Engineer: What surface does this 70-residue minibinder cover on its target, a DUF7344 domain-containing protein from Halorussus?

The target sequence is: MDDPPRTANADGPTAVSDALHWALTDDRRRAALAYLRSRDSATLSELADDLAAADADAQAETLRLSFARHHLPVLAASGLVEYDERDKRVALADLSDDARQHVERVLDER

The starting binder is: SRRERVERARAELEEVLRETGSDDPADREIVDGYTRDLAAFLEAGADELRRRVERQARRWARELREAARQ

Structure prediction before any mutation:
Amino acid sequence: MDDPPRTANADGPTAVSDALHWALTDDRRRAALAYLRSRDSATLSELADDLAAADADAQAETLRLSFARHHLPVLAASGLVEYDERDKRVALADLSDDARQHVERVLDER
Amino acid sequence: SRRERVERARAELEEVLRETGSDDPADREIVDGYTRDLAAFLEAGADELRRRVERQARRWARELREAARQ
């Protein structure tokens, strides 16, 4: 009883599966992860502008606020992204190779 | 019941919008999103994910209330 298990980490296949389960309940979080796959990092404004360009019903300012107040906190709490508040830059978290492959597989699913 | 728990959680989040006077579409979307995620994880019995959702919803509420103060 001295070493209780820790299951809340975004490290390892089960933790990444749980993180993706929450992250992917919203299509915009899925799109953000896909956007970040091909980049070292992006500013919040760059991310919001890209997502707004792809969605005729979205406004970049609304996306920027919803990401700052909600979606980035969810992604960061899931361990999937890191956010540099000084530069307002977000990047995919430094995942193990197995975890990264799992993320890539789920994102490539339709 | 799980339905009653989800309804209480939504009512609490709606109260934050009423208290702060927020008309921002982003905050409405946030309430809807947390409510959807709480309902899904309660139904699935995913207690750890539910607790994570609840924690982030409380953080959002605190930050919105702080922003509403002058």

Analyst: It covers a mostly helical patch, where target W22 and P73 offer nonpolar surface beside H70 and the arginines R28, R29 and R69. The binder meets it with helices 2 and 3. All structures and outcomes here are computed predictions, untested by experiment.

Engineer: Each candidate alters the running best binder and is compared with it. What does E48D do?

Analyst: Binder E48, in helix 3, has no stable target contact. The candidate ranks about level, so the start remains the running best. The shorter aspartate lies near the like charge of target D18, apparently at little cost.

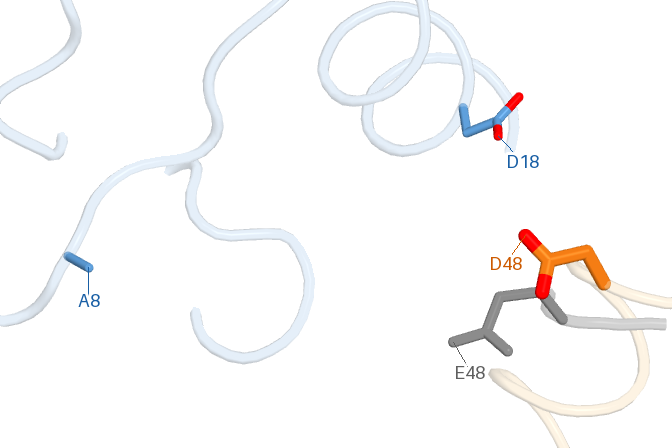
E48D near target A8 and D18, with the old side chain gray, the new one orange and target residues blue. Only one of the repeated predictions is pictured each time, with dashes for its possible hydrogen bonds; the description keeps to bonds found in a majority of the models.

Engineer: And D37V, in helix 2?

Analyst: D37 hydrogen-bonds to target W22 and T25, rests against T25 and forms a salt bridge with R29. Valine is predicted to diminish binding sharply and is dropped. No reliable pose emerges, probably because valine supplies neither the charge nor the hydrogen-bond acceptors this polar site favors.

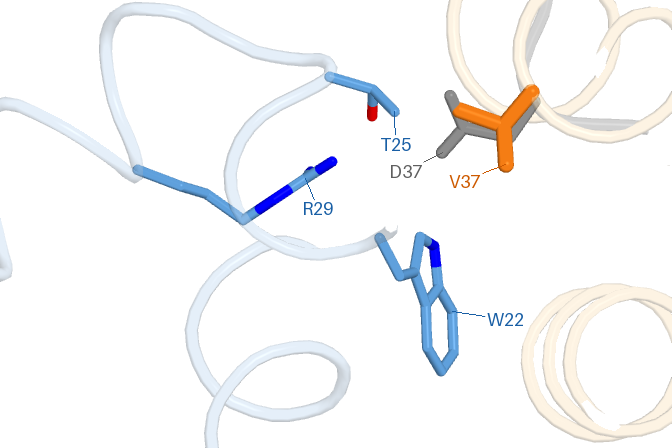
D37V laid onto the earlier design's pose, with target W22, T25 and R29.

Engineer: What about L42S?

Analyst: L42, in helix 2, makes no lasting contact with the target. This candidate ranks far higher and becomes the running best. Serine makes none either, but the pose shifts: binder Y34 gains packing and a backbone hydrogen bond at target R69, and D37 bonds to target H70. Binder D24 and D27 lose their salt bridges to R69. The benefit seems indirect, perhaps through how the helices settle together.

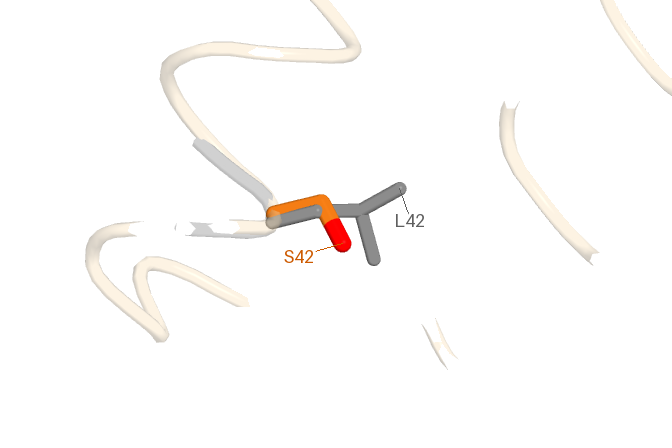
L42S, with the old binder laid onto the new pose and no target residue close enough to draw.

Engineer: How do R52E and V53A fare together?

Analyst: In helix 3, R52 lies against target A77 and hydrogen-bonds to its backbone, while V53 touches target V74. The pair ranks far lower and is discarded. E52 only grazes A77, and A53 scarcely reaches target W22. Losing a hydrogen-bond donor, nonpolar bulk or both could be responsible.

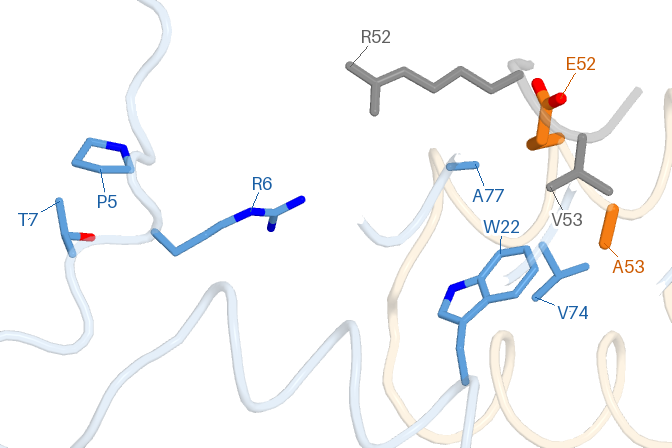
R52E and V53A, with target W22, V74 and A77.

Engineer: Suppose R52Y comes with R59K.

Analyst: R52 holds target A77 as before, and R59, also in helix 3, pairs with target E85. Predicted binding is greatly diminished, so neither is kept. Tyrosine packs against target P73 and A77 without the hydrogen bond, lysine finds no steady partner, and binder I30 and V53 lose their packing on target H70 and V74. The cost may come from these losses combined.

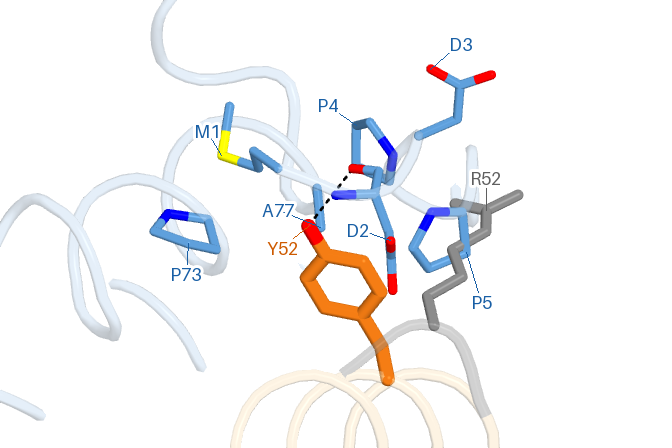
R52Y beside target P73, A77 and the target's N-terminal residues.

Engineer: What happens with A40G and A44I?

Analyst: Both helix 2 alanines touch target W22. The combination is predicted to boost binding and is carried forward. G40 now only brushes W22, I44 packs against target D18, and binder D37 regains a hydrogen bond to W22. Extra room around the tryptophan may help, though neither substitution can take the credit alone.

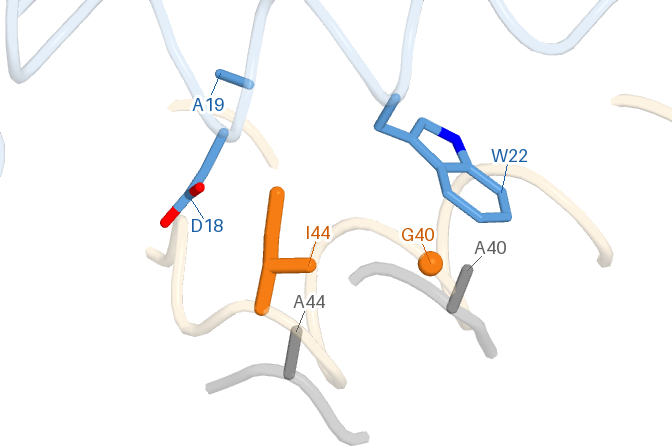
A40G and A44I, with target D18, A19 and W22.

Engineer: And E29N with R36F?

Analyst: These helix 2 residues form salt bridges, E29 to target R28 and R36 to target D26. The candidate ranks much lower and is set aside. N29 skims target T62 and S66, while F36 leans on W22. That nonpolar contact probably cannot make up for two lost charge pairs and reduced packing elsewhere.

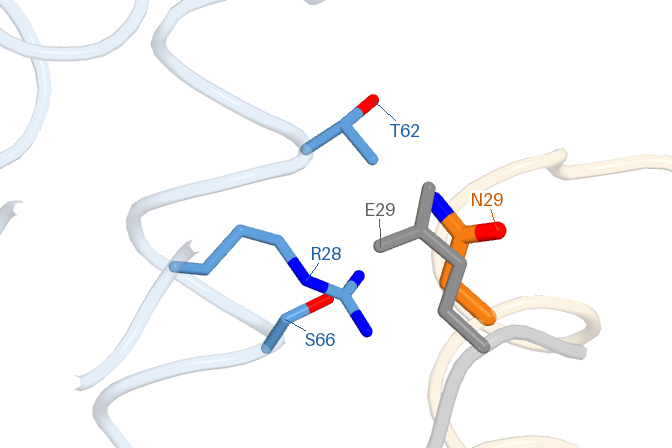
E29N, with target R28, T62 and S66.

Engineer: What does L64S do?

Analyst: L64, in helix 3, has no regular partner on the target. Serine here ranks far lower and is not retained. The complex has no dependable pose, which interface contacts don't explain. The leucine may support the binder's own fold.

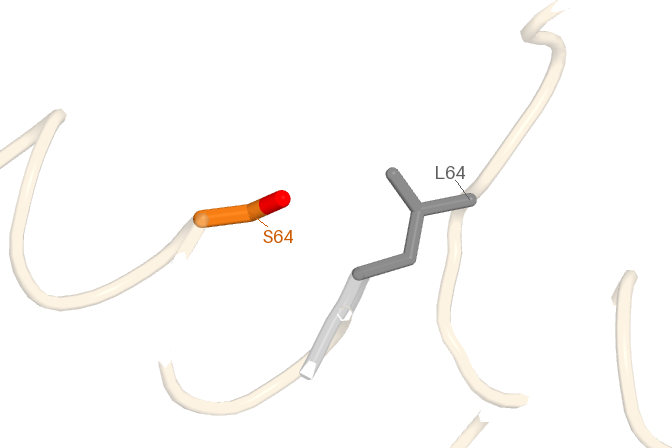
L64S laid onto the earlier design's pose, with no target residue near enough to draw.

Engineer: How about R59Y?

Analyst: R59 makes the salt bridge to target E85. The ranking hardly moves, and arginine stays. Tyrosine has no stable target contact, while binder R36, F41 and I44 add packing around target A19 and W22. The bridge seems dispensable, or else that packing compensates.

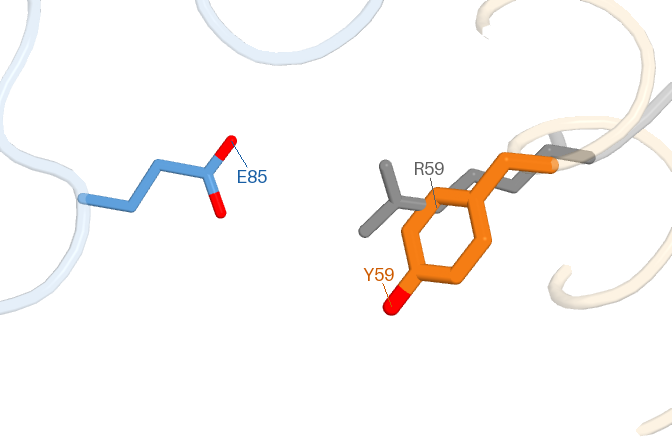
R59Y, with target E85.

Engineer: What of P25L and D37T, both in helix 2?

Analyst: P25 grazes target T62, while D37 bonds to target W22 and H70 and pairs with R29. Together they are predicted to diminish binding severely, and both are dropped. No convincing pose remains. As with valine, losing the carboxylate is a likely cause, although replacing proline may contribute.

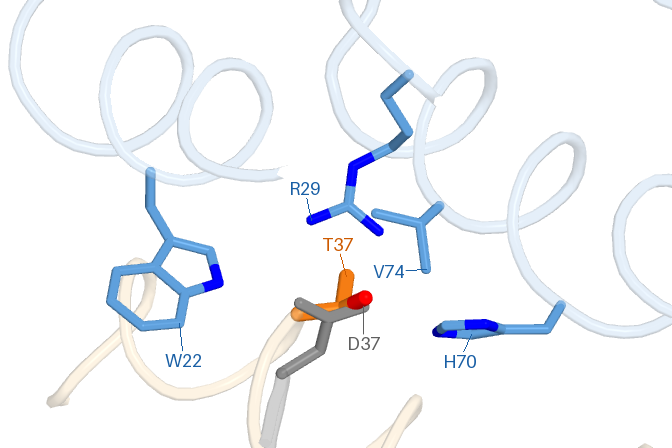
D37T laid onto the earlier design's pose, with target W22, R29, H70 and V74.

Engineer: And G40Y with L49V?

Analyst: G40 brushes target W22, and L49, in helix 3, rests on target A77. This ranks lower, leaving the running best unchanged. Y40 packs against W22, while V49 touches target A19 and A77 and bonds through its backbone to D11. However, binder A26 leaves target T62 and L65, and binder E63 loses a salt bridge to R69. The local gains may come at the other end's expense.

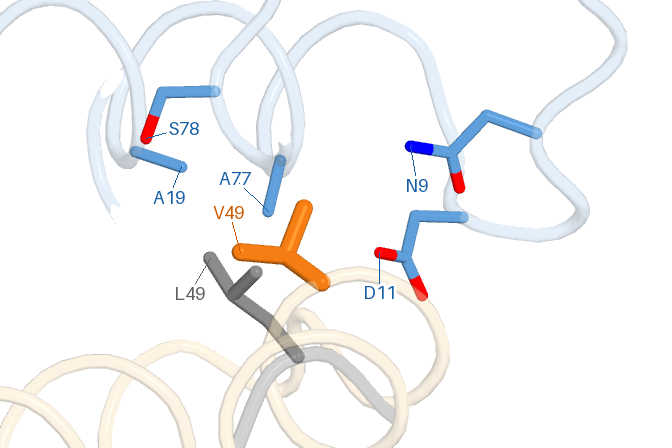
L49V, with target D11, A19, A77 and S78.

Engineer: What follows from I44A and Q56L?

Analyst: I44 contacts target D18, and Q56, in helix 3, contacts target P73. The candidate ranks higher and takes over as the running best. A44 fits against target D18 and A19, L56 covers P73 and V74, and binder F41 gains target A19 and A23, though the E63 bridge goes. Leucine plausibly suits that nonpolar patch, and alanine may let helix 2 sit closer, but their effects aren't separated.

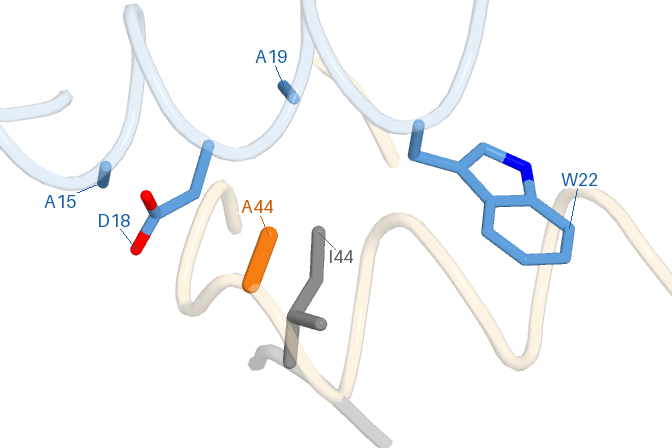
I44A, with target A15, D18, A19 and W22.

Engineer: How do I30V and R51K compare?

Analyst: I30, in helix 2, spans target S66, R69 and H70, while R51, in helix 3, lacks a steady partner. Predicted binding is essentially unchanged, and neither is adopted. Valine keeps R69 and H70, which may be enough, and lysine only skims target N9.

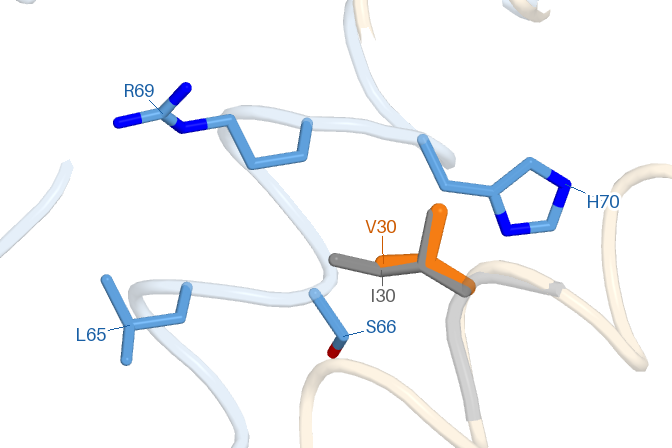
I30V, with target L65, S66, R69 and H70.

Engineer: What about E29D with A46I?

Analyst: E29 pairs with target R28, and A46, in the loop between helices 2 and 3, touches target A15. The pair ranks lower and is left behind. D29 keeps the bridge and I46 meets target D18, but binder D37 loses its bond to W22 and F41 loses A19 and A23. A bulkier loop or a shorter acid could be displacing helix 2.

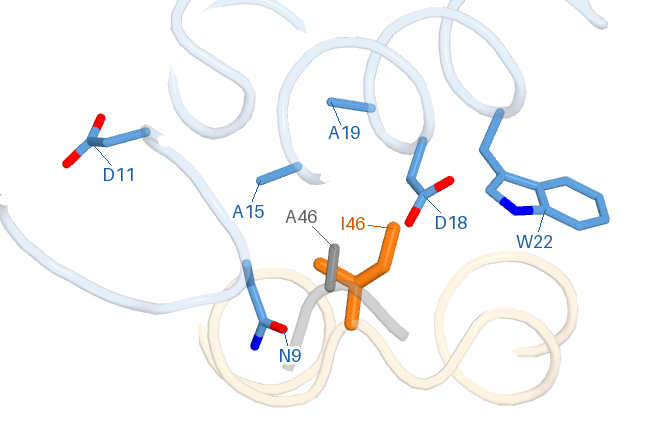
A46I, with target A15, D18, A19 and W22.

Engineer: And E29D with F41A?

Analyst: E29 has that same bridge, and F41, in helix 2, nestles among target A19, W22, A23 and V74. These substitutions are predicted to diminish binding, so the running best stands. The bridge survives, but A41 hardly reaches W22, and binder D37 and A44 lose contacts. Removing the ring probably leaves a nonpolar hollow unfilled, though E29D may share the blame.

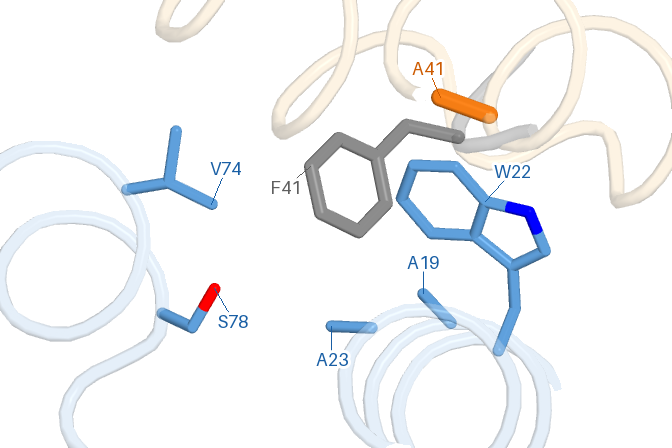
F41A, with target A19, W22, A23 and V74.

Engineer: What do E48K and R55K change?

Analyst: In helix 3, E48 now touches target N9 and bonds through its backbone to D11, while R55 has no persistent contact. The candidate ranks about the same and isn't kept. K48 preserves both contacts, which presumably don't depend on charge, and K55 remains unengaged.

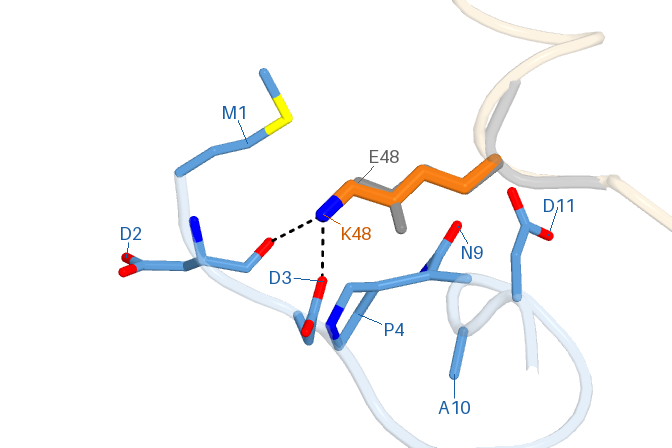
E48K, with target N9, A10 and D11.

Engineer: How does R52F do?

Analyst: R52 donates a hydrogen bond to the backbone of target A77. The ranking holds steady, so arginine remains. Phenylalanine lies against target P73 and A77, and this packing may offset the missing bond and a few contacts lost elsewhere.

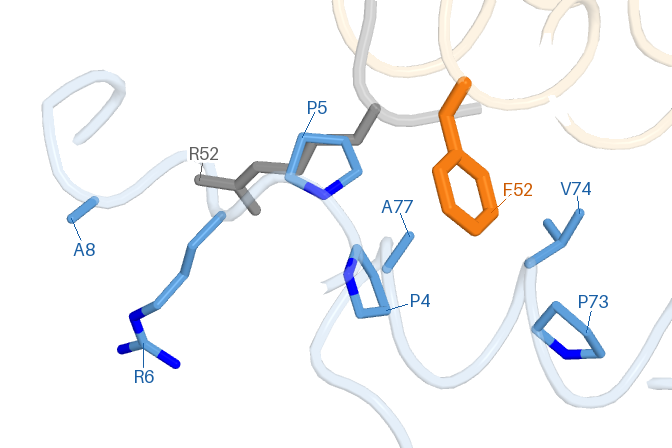
R52F, with target P73, V74 and A77.

Engineer: And A44G with L56F?

Analyst: A44 sits against target D18 and A19, and L56 against P73 and V74. This candidate ranks far lower and is rejected. G44 just grazes D18, F56 trades V74 for A77, and binder F41 loses A19 and A23. Glycine may loosen the helix, or the larger ring may disturb the fit.

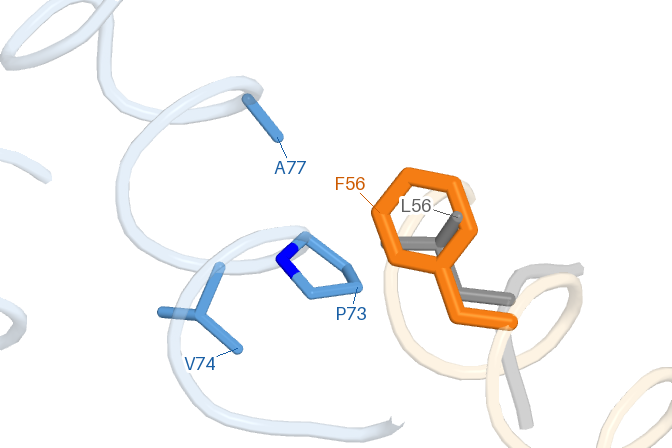
L56F, with target P73, V74 and A77.

Engineer: Which design comes out best overall?

Analyst: The one carrying A40G, L42S and Q56L, with position 44 back at alanine. It ranks far higher than the start, and its interface is predicted with confidence.

Its sequence is: SRRERVERARAELEEVLRETGSDDPADREIVDGYTRDLAGFSEAGADELRRRVERLARRWARELREAARQ

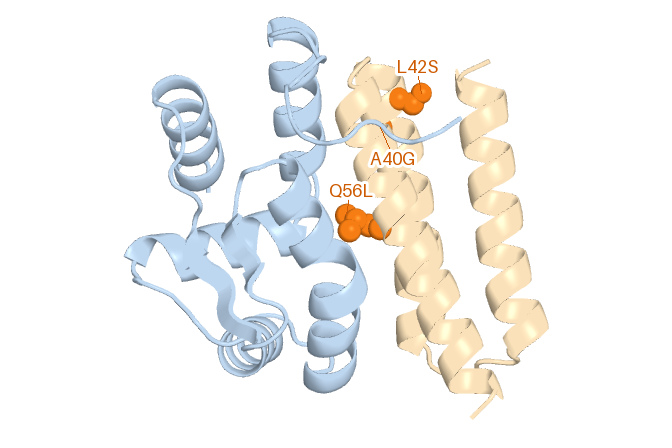
The whole final complex, with the target pale blue, the binder pale orange and side chains that differ from the start as orange spheres.

Engineer: So what does this target want from a binder?

Analyst: The predictions most clearly favor aspartate at binder position 37, bonding to target W22 and H70 and pairing with R29. They also strongly favor serine over leucine at 42, apparently for its effect on the pose.

Paired substitutions give more tentative support to glutamate at 29 facing target R28, phenylalanine at 41 between target W22 and V74, and aliphatic side chains at 53 and 56 over target P73 and V74. Small residues at 40, 44 and 46 suit the best design, although isoleucine at 44 also appears in an improved candidate. Position 30 accepts isoleucine or valine, 52 accepts arginine or phenylalanine, and 48 tolerates either charge.

The predictions argue against losing the carboxylate at 37 or putting serine in place of L64, even though that leucine has no steady target contact. Less certainly, they disfavor removing the charges at 29 and 36 together, combining an acid at 52 with a smaller 53, pairing R52Y with R59K, trimming F41, adding bulk at 40 or 46, and pairing glycine at 44 with phenylalanine at 56.